# Editing a nanobody against a bacterial DUF86 protein

The surface this nanobody covers on its target, a bacterial DUF86 domain-containing protein, is mostly helical, with a little loop at the edges. It mixes hydrophobic side chains with acids, amides and lysines.

Target sequence: MNRDKVYIEHIIECIEKVEEMSLEGKGAFLDNYKVRDVILRNLQVMAESTQRISQDMKESNPNVKWSQISGFRNVLVHEYMGLDMELVWAVIENDIPILKKTIKNISKKL

Starting nanobody: QVQLVESGGGLVQVGGSLRLSCVVSGSIDDLGSVGWYRQAPGKRREMVADINNRGTTYYAGSVKGRFTISRDNAKKTSYLQMNNVKPEDTGVYYCRLLGLSSYWGQGTQVTVSS

Predicted complex (target, then binder):
Amino acid sequence: MNRDKVYIEHIIECIEKVEEMSLEGKGAFLDNYKVRDVILRNLQVMAESTQRISQDMKESNPNVKWSQISGFRNVLVHEYMGLDMELVWAVIENDIPILKKTIKNISKKL
Amino acid sequence: QVQLVESGGGLVQVGGSLRLSCVVSGSIDDLGSVGWYRQAPGKRREMVADINNRGTTYYAGSVKGRFTISRDNAKKTSYLQMNNVKPEDTGVYYCRLLGLSSYWGQGTQVTVSS
């Protein structure tokens, strides 16, 4: 019945895979397409899962950048102009740890 | 609102030096990663350097060893020190806050003359 719990758990799983694959650093992300493809796929699934979170949950957790994550998903899905890999890496370094902490706190309350 | 303002651009001779500044203002506590980009006429905007909130830097190959990015978090400012400049360094230089909330400056012109 709590669909938010399913998406919250999915988001955590995706973040953990992103963090694992990112351990080799920015150079590996830029140069190793297998590492990069796993990261990008998990970031896409994470962003899609955040789009499925209820509005009530989002309003209760305004510290999460819900609309910016949704915009980020559109960037990841559409490779028409090529991806801004520097932006993606900055999201991994700066935004993902913050999102992980907030999402795990939400998960504990479910 | 968040604003980024670049300054320090201008005319510089080949082999010379120039220092660009990017001052961030507005309601923002953590700048995250700061990037510098440049755009030559008729070309796509390209990343030049970035620096994360821990001070770790990354440089494009074309500027590595010649340019240095730095930041002063207390002043919400990033600097791009451009040394040994070349004609191909000519362009409009933009600073950017990188991340889910991405912000651009208006740009500052750098012109390298022979």
């Amino acid at each position: 019945m709590n669909r938010d719990k399913v998406y919250i758990e999915h988001i955590i799983e995706c973040i953990e895979k992103v963090e694992e694959m990112s351990l080799e650093g920015k150079g590996a992300f830029l140069d190793n397409y297998k590492v990069r493809d796993v990261i990008l796929r998990n970031l896409q699934v994470m962003a899609e899962s955040t789009q499925r979170i209820s509005q009530d949950m989002k309003e209760s957790n305004p510290n999460v950048k819900w609309s910016q994550i949704s915009g980020f998903r559109n960037v990841l899905v559409h490779e028409y102009m090529g991806l801004d890999m520097e932006l993606v890496w900055a999201v991994i370094e700066n935004d993902i740890p913050i999102l992980k902490k907030t999402i795990k706190n939400i998960s504990k309350k479910l | 609102q968040v604003q980024l303002v670049e300054s320090g651009g201008g005319l510089v001779q080949v082999g010379g030096s120039l220092r660009l500044s990017c001052v961030v203002s507005g309601s923002i506590d953590d700048l995250g990663s700061v990037g510098w980009y440049r755009q030559a006429p008729g070309k796509r905007r390209e990343m030049v350097a970035d620096i994360n909130n821990r001070g770790t830097t990354y440089y494009a190959g074309s500027v590595k060893g010649r340019f240095t990015i730095s930041r002063d978090n207390a002043k919400k400012t990033s600097y791009l020190q451009m040394n040994n400049v070349k004609p191909e360094d000519t362009g409009v230089y933009y600073c950017r806050l990188l991340g889910l909330s991405s912000y651009w400056g208006q740009g500052t012109q750098v012109t390298v003359s022979s």

Residues are numbered sequentially along each chain, without an antibody numbering scheme. All structures and outcomes here come from a structural model, so they are plausible predictions that no experiment has checked.

At the start, the binder's CDR2 loop faces target K26, L30 and E93, while CDR1 reaches N94. CDR3 runs from target D84 past A90 to the area around F72. Each trial edits the parent sequence, meaning the best design up to that point.

## L98Y

The predicted effect of L98Y on binding is strongly negative. In the parent sequence, CDR3 residue L98 rests against target A90. With tyrosine there, the model cannot place the binder reliably, so there are no new contacts to interpret. A rigid ring tipped with a hydroxyl may fit poorly so close to the helix. L98 stays.

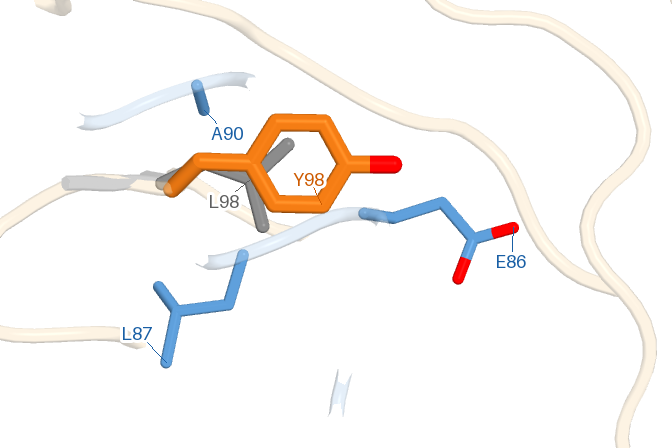
L98Y near target E86, L87 and A90, with the old side chain in gray, the new one in orange and target residues in blue. Only one of the repeated predictions is pictured each time, with dashes for its possible hydrogen bonds; the description keeps to bonds found in a majority of the models.

## L100N

With L100N in place, predicted binding falls. The binder's L100, in CDR3, nestles among target K65, Q68, I69, F72, V91 and D95, and its backbone hydrogen-bonds to D95. Asparagine keeps no consistent contact, and the binder adopts a different pose. A small polar amide is probably a poor partner for this largely hydrophobic pocket, and the edit is dropped.

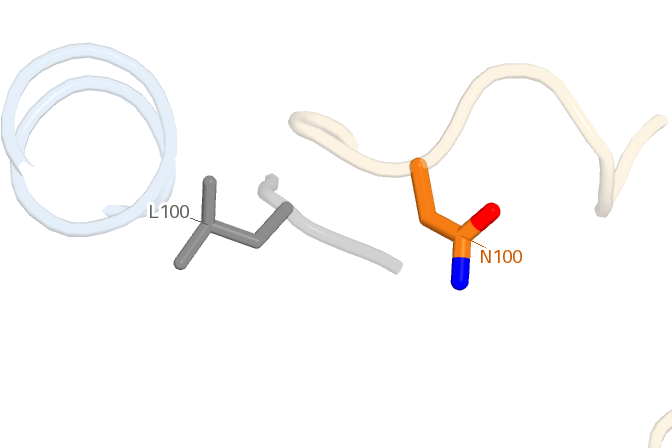
L100N, with the old binder laid onto the new pose and no target residue near enough to draw.

## N53K

Put simply, N53K is expected to leave the binder sticking about as tightly as before. The binder's N53, in CDR2, only grazes target N94. The longer lysine lies against that residue but forms no salt bridge, and the extra contact seems to count for little. The parent sequence keeps N53.

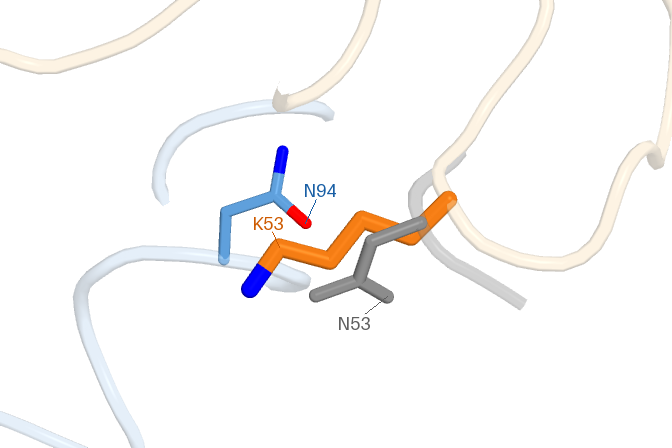
N53K beside target N94.

## N52D and Y58D

Versus the parent sequence, the N52D and Y58D variant is predicted to bind far worse. Beforehand, the binder's N52 hydrogen-bonds to target E93, and its Y58 leans on K26 and L30. Afterward, no trustworthy pose emerges. Adding acids near E93 while removing an aromatic ring could hurt in both ways, but the trial cannot separate the edits. Neither is kept.

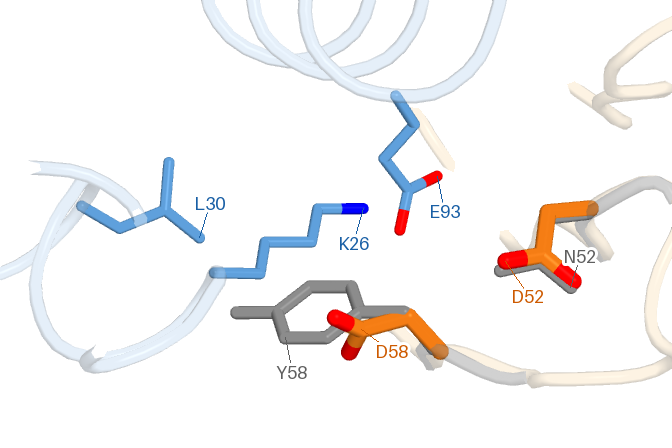
N52D and Y58D laid onto the earlier design's pose, with target K26, L30 and E93.

## L98M

L98M improves modelled binding over the parent sequence. Where the binder's leucine meets target A90, methionine lies against E86. Unbranched and flexible, it can plausibly follow the helix surface in a way that leucine and tyrosine cannot. Even a glutamate offers a short hydrocarbon stem to rest on. M98 joins the parent sequence.

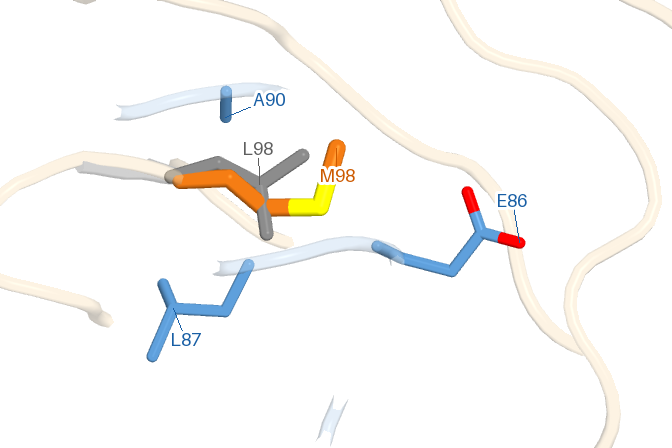
L98M alongside target E86, L87 and A90.

## G99S and S102G

It seems from the model that G99S and S102G together are very unfavorable to binding. In CDR3, G99 brushes target L87, A90, V91 and D95, and serine brushes all but A90. Position 102 gives up a faint contact with target L87.

Elsewhere, binder Y37 gains a hydrogen bond to D84 and Y58 meets E86, but L100 loses hold of K65 and I69. Glycine permits unusual backbone angles, so removing one and adding another may reshape the loop around L100. Both edits are discarded.

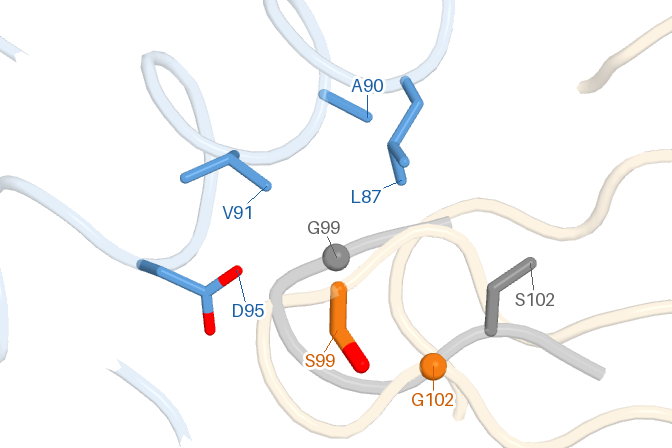
G99S and S102G near target L87, A90, V91 and D95.

## L100W

The computed effect of L100W on binding is positive. Tryptophan keeps the leucine's contacts, including the backbone hydrogen bond to target D95, and also reaches target M46 and L99. Nearby, the binder's M98 picks up target L87. The broad indole ring likely fills hydrophobic space that leucine leaves empty. W100 is carried forward.

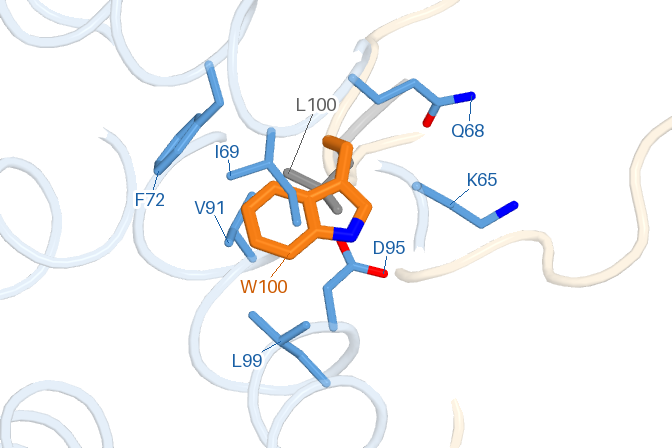
L100W among target K65, Q68, I69, F72, V91, D95 and L99.

## D50T

With D50T in place, predicted binding rises. The binder's D50, in CDR2, forms a salt bridge with target K26 but also sits close to the like-charged E86. Neutral threonine only skims both. Meanwhile, binder Y58 gains hydrogen bonds to target W89 and E93 and settles against E93.

Relief from repulsion, together with a better-seated Y58, appears to outweigh the lost salt bridge. A charge has to be judged against all its neighbors. The parent sequence takes T50.

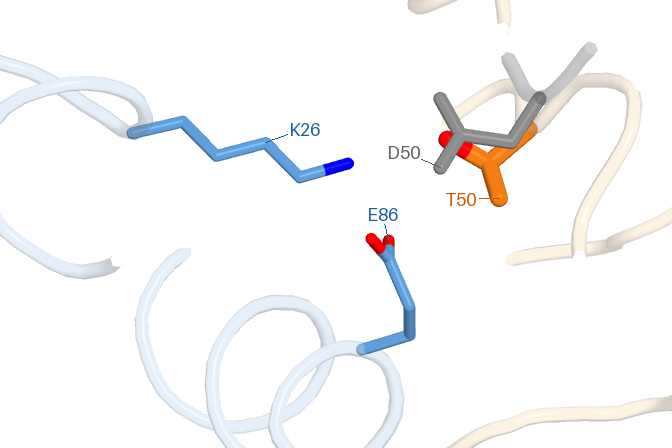
D50T with target K26 and E86.

## S33T

Put simply, S33T should make little difference to how tightly the binder sticks, according to the model. In this parent sequence, CDR1 residue S33 lightly touches target A90 and N94. Threonine presses against A90 and hydrogen-bonds to E93 and N94, but binder Y58 loses its links to W89 and E93. Gains and losses may cancel, and S33 remains.

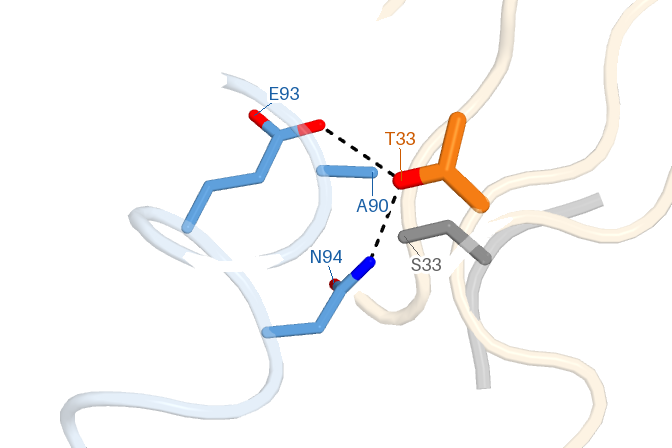
S33T facing target A90, E93 and N94.

## W100L

Versus the parent sequence, the reversion W100L is predicted to bind worse. Leucine retains the backbone bond to target D95 but falls short of M46 and L99. The binder's CDR2 also loosens: N53 slips off target N94, R54 loses a hydrogen bond to the E93 backbone, and Y58 loses its bond to W89. The larger side chain evidently still helps with T50 present, so W100 stays.

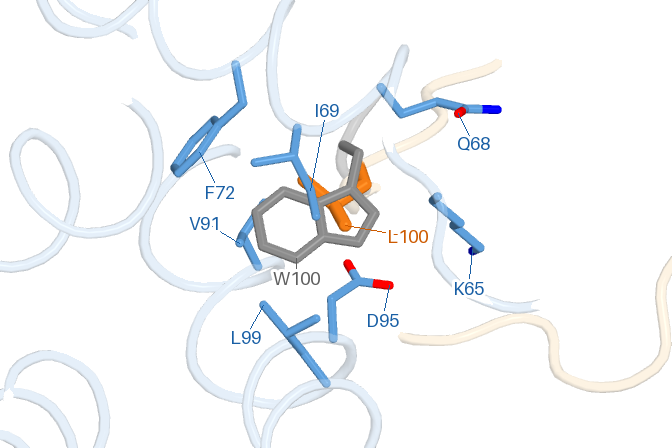
W100L among target K65, Q68, I69, F72, V91, D95 and L99.

## N53Q

N53Q holds modelled binding steady. The binder's N53 now lies against target N94 and hydrogen-bonds to it, whereas glutamine is linked to N94 by a backbone hydrogen bond. Taken with the lysine result, this suggests that position 53 tolerates polar side chains of different lengths. N53 is retained.

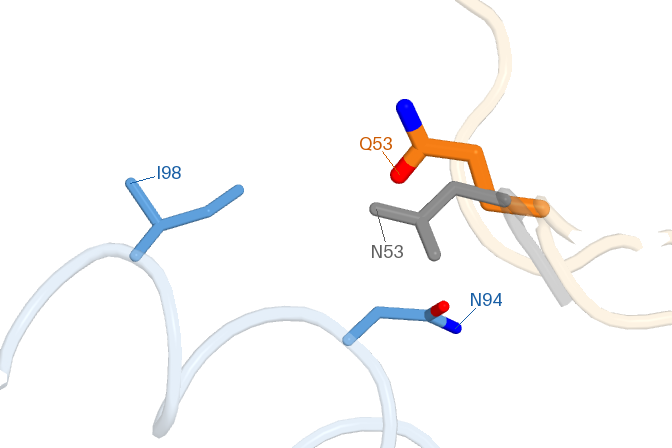
N53Q near target N94 and I98.

## W100F

It seems that W100F is inconsequential for predicted binding. Phenylalanine loses target K65 but keeps the tryptophan's other contacts, including M46 and L99, while binder S101 comes to rest on Q68. Both rings reach residues that leucine misses, so hydrophobic bulk probably matters more than the indole itself. With no clear gain, the parent sequence keeps W100.

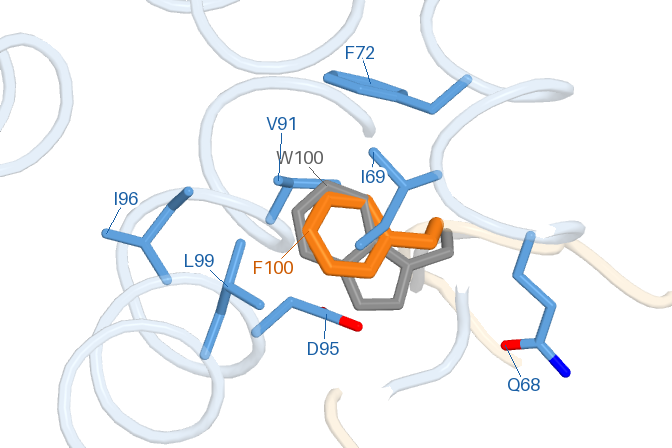
W100F among target Q68, I69, F72, V91, D95, I96 and L99.

## R96V and S101K

The predicted effect of R96V and S101K on binding is positive. At the base of CDR3, R96 forms a salt bridge with target D84 and lies along L87, while valine makes no lasting contact. At position 101, lysine turns a glancing touch on target Q68 into firmer packing.

The binder's framework residue Y37 now rests on D84 and hydrogen-bonds to it, perhaps compensating for the arginine, although Y58 loses its bond to target W89. Neither edit is tested alone, so the credit belongs to the pair, and both are carried forward.

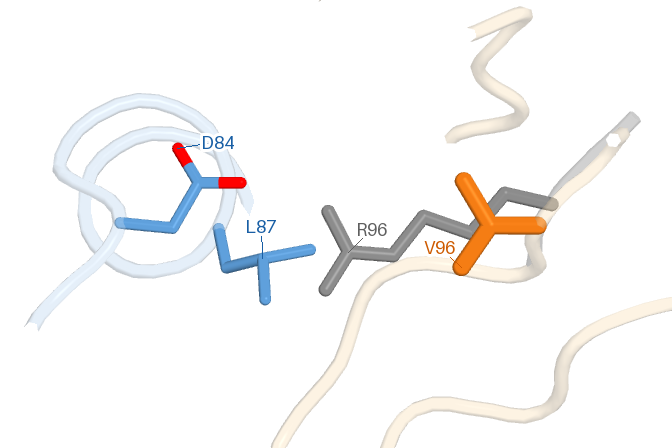
R96V near target D84 and L87.

## N52L

With N52L in place, computed binding falls. The binder's N52 touches and hydrogen-bonds to target E93. Leucine contacts A90 and E93, but its side chain cannot make that bond. Binder S33 and N53 also lose their hydrogen bonds to target N94.

New contacts, from Y58 to target W89 and from W100 to target I96, apparently fail to make up the loss. The asparagine likely helps organize this polar patch, and it stays.

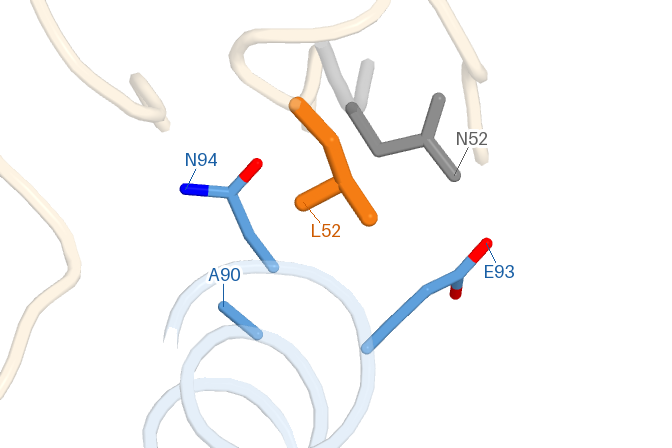
N52L beside target A90, E93 and N94.

## S33L and T50W

Put simply, S33L and T50W are predicted to make the binder stick far less tightly. Binder position 33 trades a hydrogen bond to target N94 for simple packing. Position 50, which skims target K26 and E86 as threonine, instead skims E93 and N94 as tryptophan.

The binder's N52 loses its hold on E93, and N53 its hydrogen bond to N94. The added bulk may crowd the polar network, though either edit could be responsible. Neither is kept.

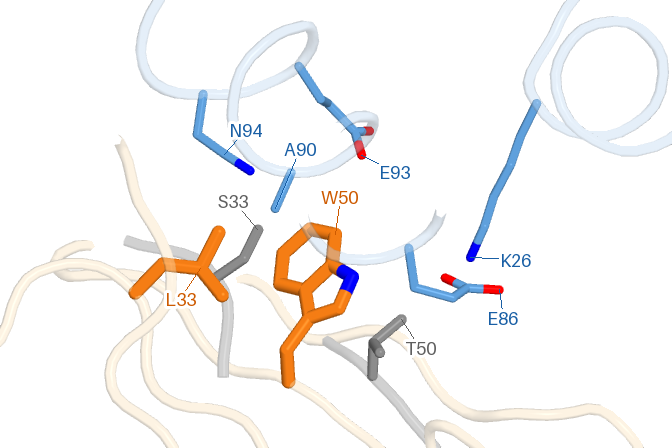
S33L and T50W with target K26, E86, A90, E93 and N94.

## M98F

Versus the parent sequence, M98F binds worse in the model. Phenylalanine meets the same target residues as methionine: E86, L87 and A90. The differences lie elsewhere. Binder T50 gains contact with E86 and R54 forms a salt bridge with E93, but N53 loses packing against N94, Y58 its hydrogen bond to E93, and W100 its backbone bond to D95.

As with tyrosine, a stiff ring here may disturb how the binder sits. M98 remains.

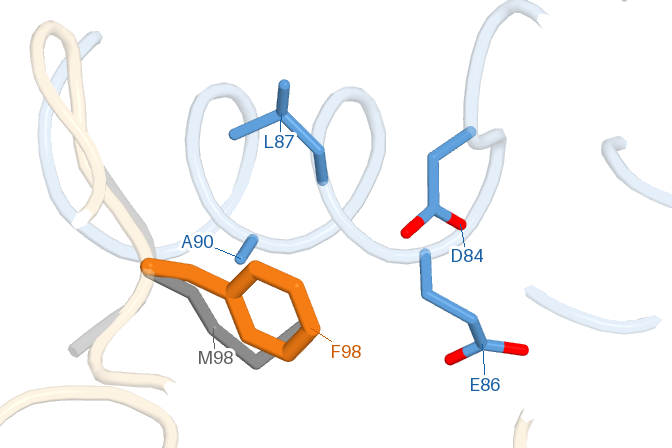
M98F alongside target D84, E86, L87 and A90.

## Y58L

Y58L makes predicted binding deteriorate sharply. The binder's Y58 spans target K26 and E93 and hydrogen-bonds to the latter. Leucine keeps only K26, and binder N53 loses its packing against target N94. Tyrosine's reach and hydroxyl both seem suited to this spot, although the trial does not distinguish their contributions. Y58 is retained.

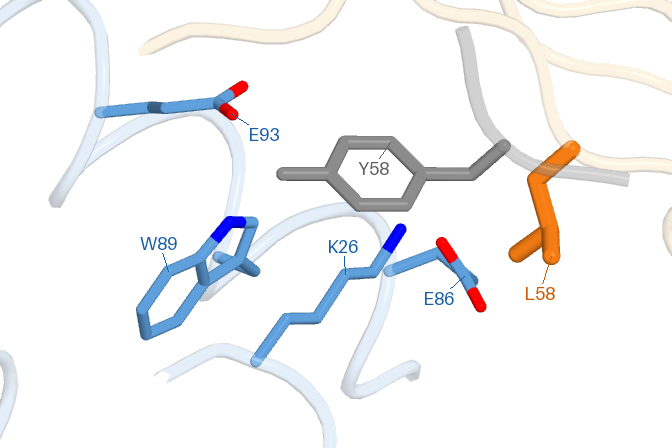
Y58L with target K26, E86, W89 and E93.

## The resulting design

The best design overall comes from the R96V and S101K trial and also carries D50T, L98M and L100W. It is predicted to bind far better than the starting nanobody, with a confidently modelled interface. Beyond the edited sites, binder M47 rests against target E86 and Y103 hydrogen-bonds to target Q68.

Final sequence: QVQLVESGGGLVQVGGSLRLSCVVSGSIDDLGSVGWYRQAPGKRREMVATINNRGTTYYAGSVKGRFTISRDNAKKTSYLQMNNVKPEDTGVYYCVLMGWKSYWGQGTQVTVSS

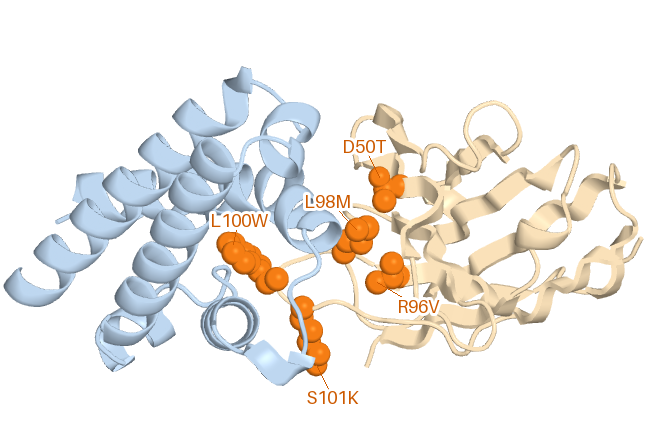
The final complex, with the target in pale blue, the binder in pale orange and side chains that differ from the start as orange spheres.

## What this target wants from a binder

The predictions favor a large aromatic residue, tryptophan or phenylalanine, at binder position 100, filling the pocket lined by target M46, I69, F72, V91 and L99 while its backbone bonds to D95. At binder position 98, they favor flexible methionine along target E86, L87 and A90.

Around target E93 and N94, the model prefers hydrogen-bonding partners: serine or threonine at binder position 33, asparagine at 52 and tyrosine at 58, with some latitude at 53. Small, neutral threonine does better than aspartate at 50, near target E86. Binder V96 and K101 are favored as a pair, with Y37 engaging target D84.

The predictions argue against rings at binder position 98, leucine or asparagine at 100, and leucine at 52 or 58. They also disfavor certain combinations, without showing which member is at fault: acids at 52 and 58, bulky residues at 33 and 50, and swapping the glycine and serine at 99 and 102.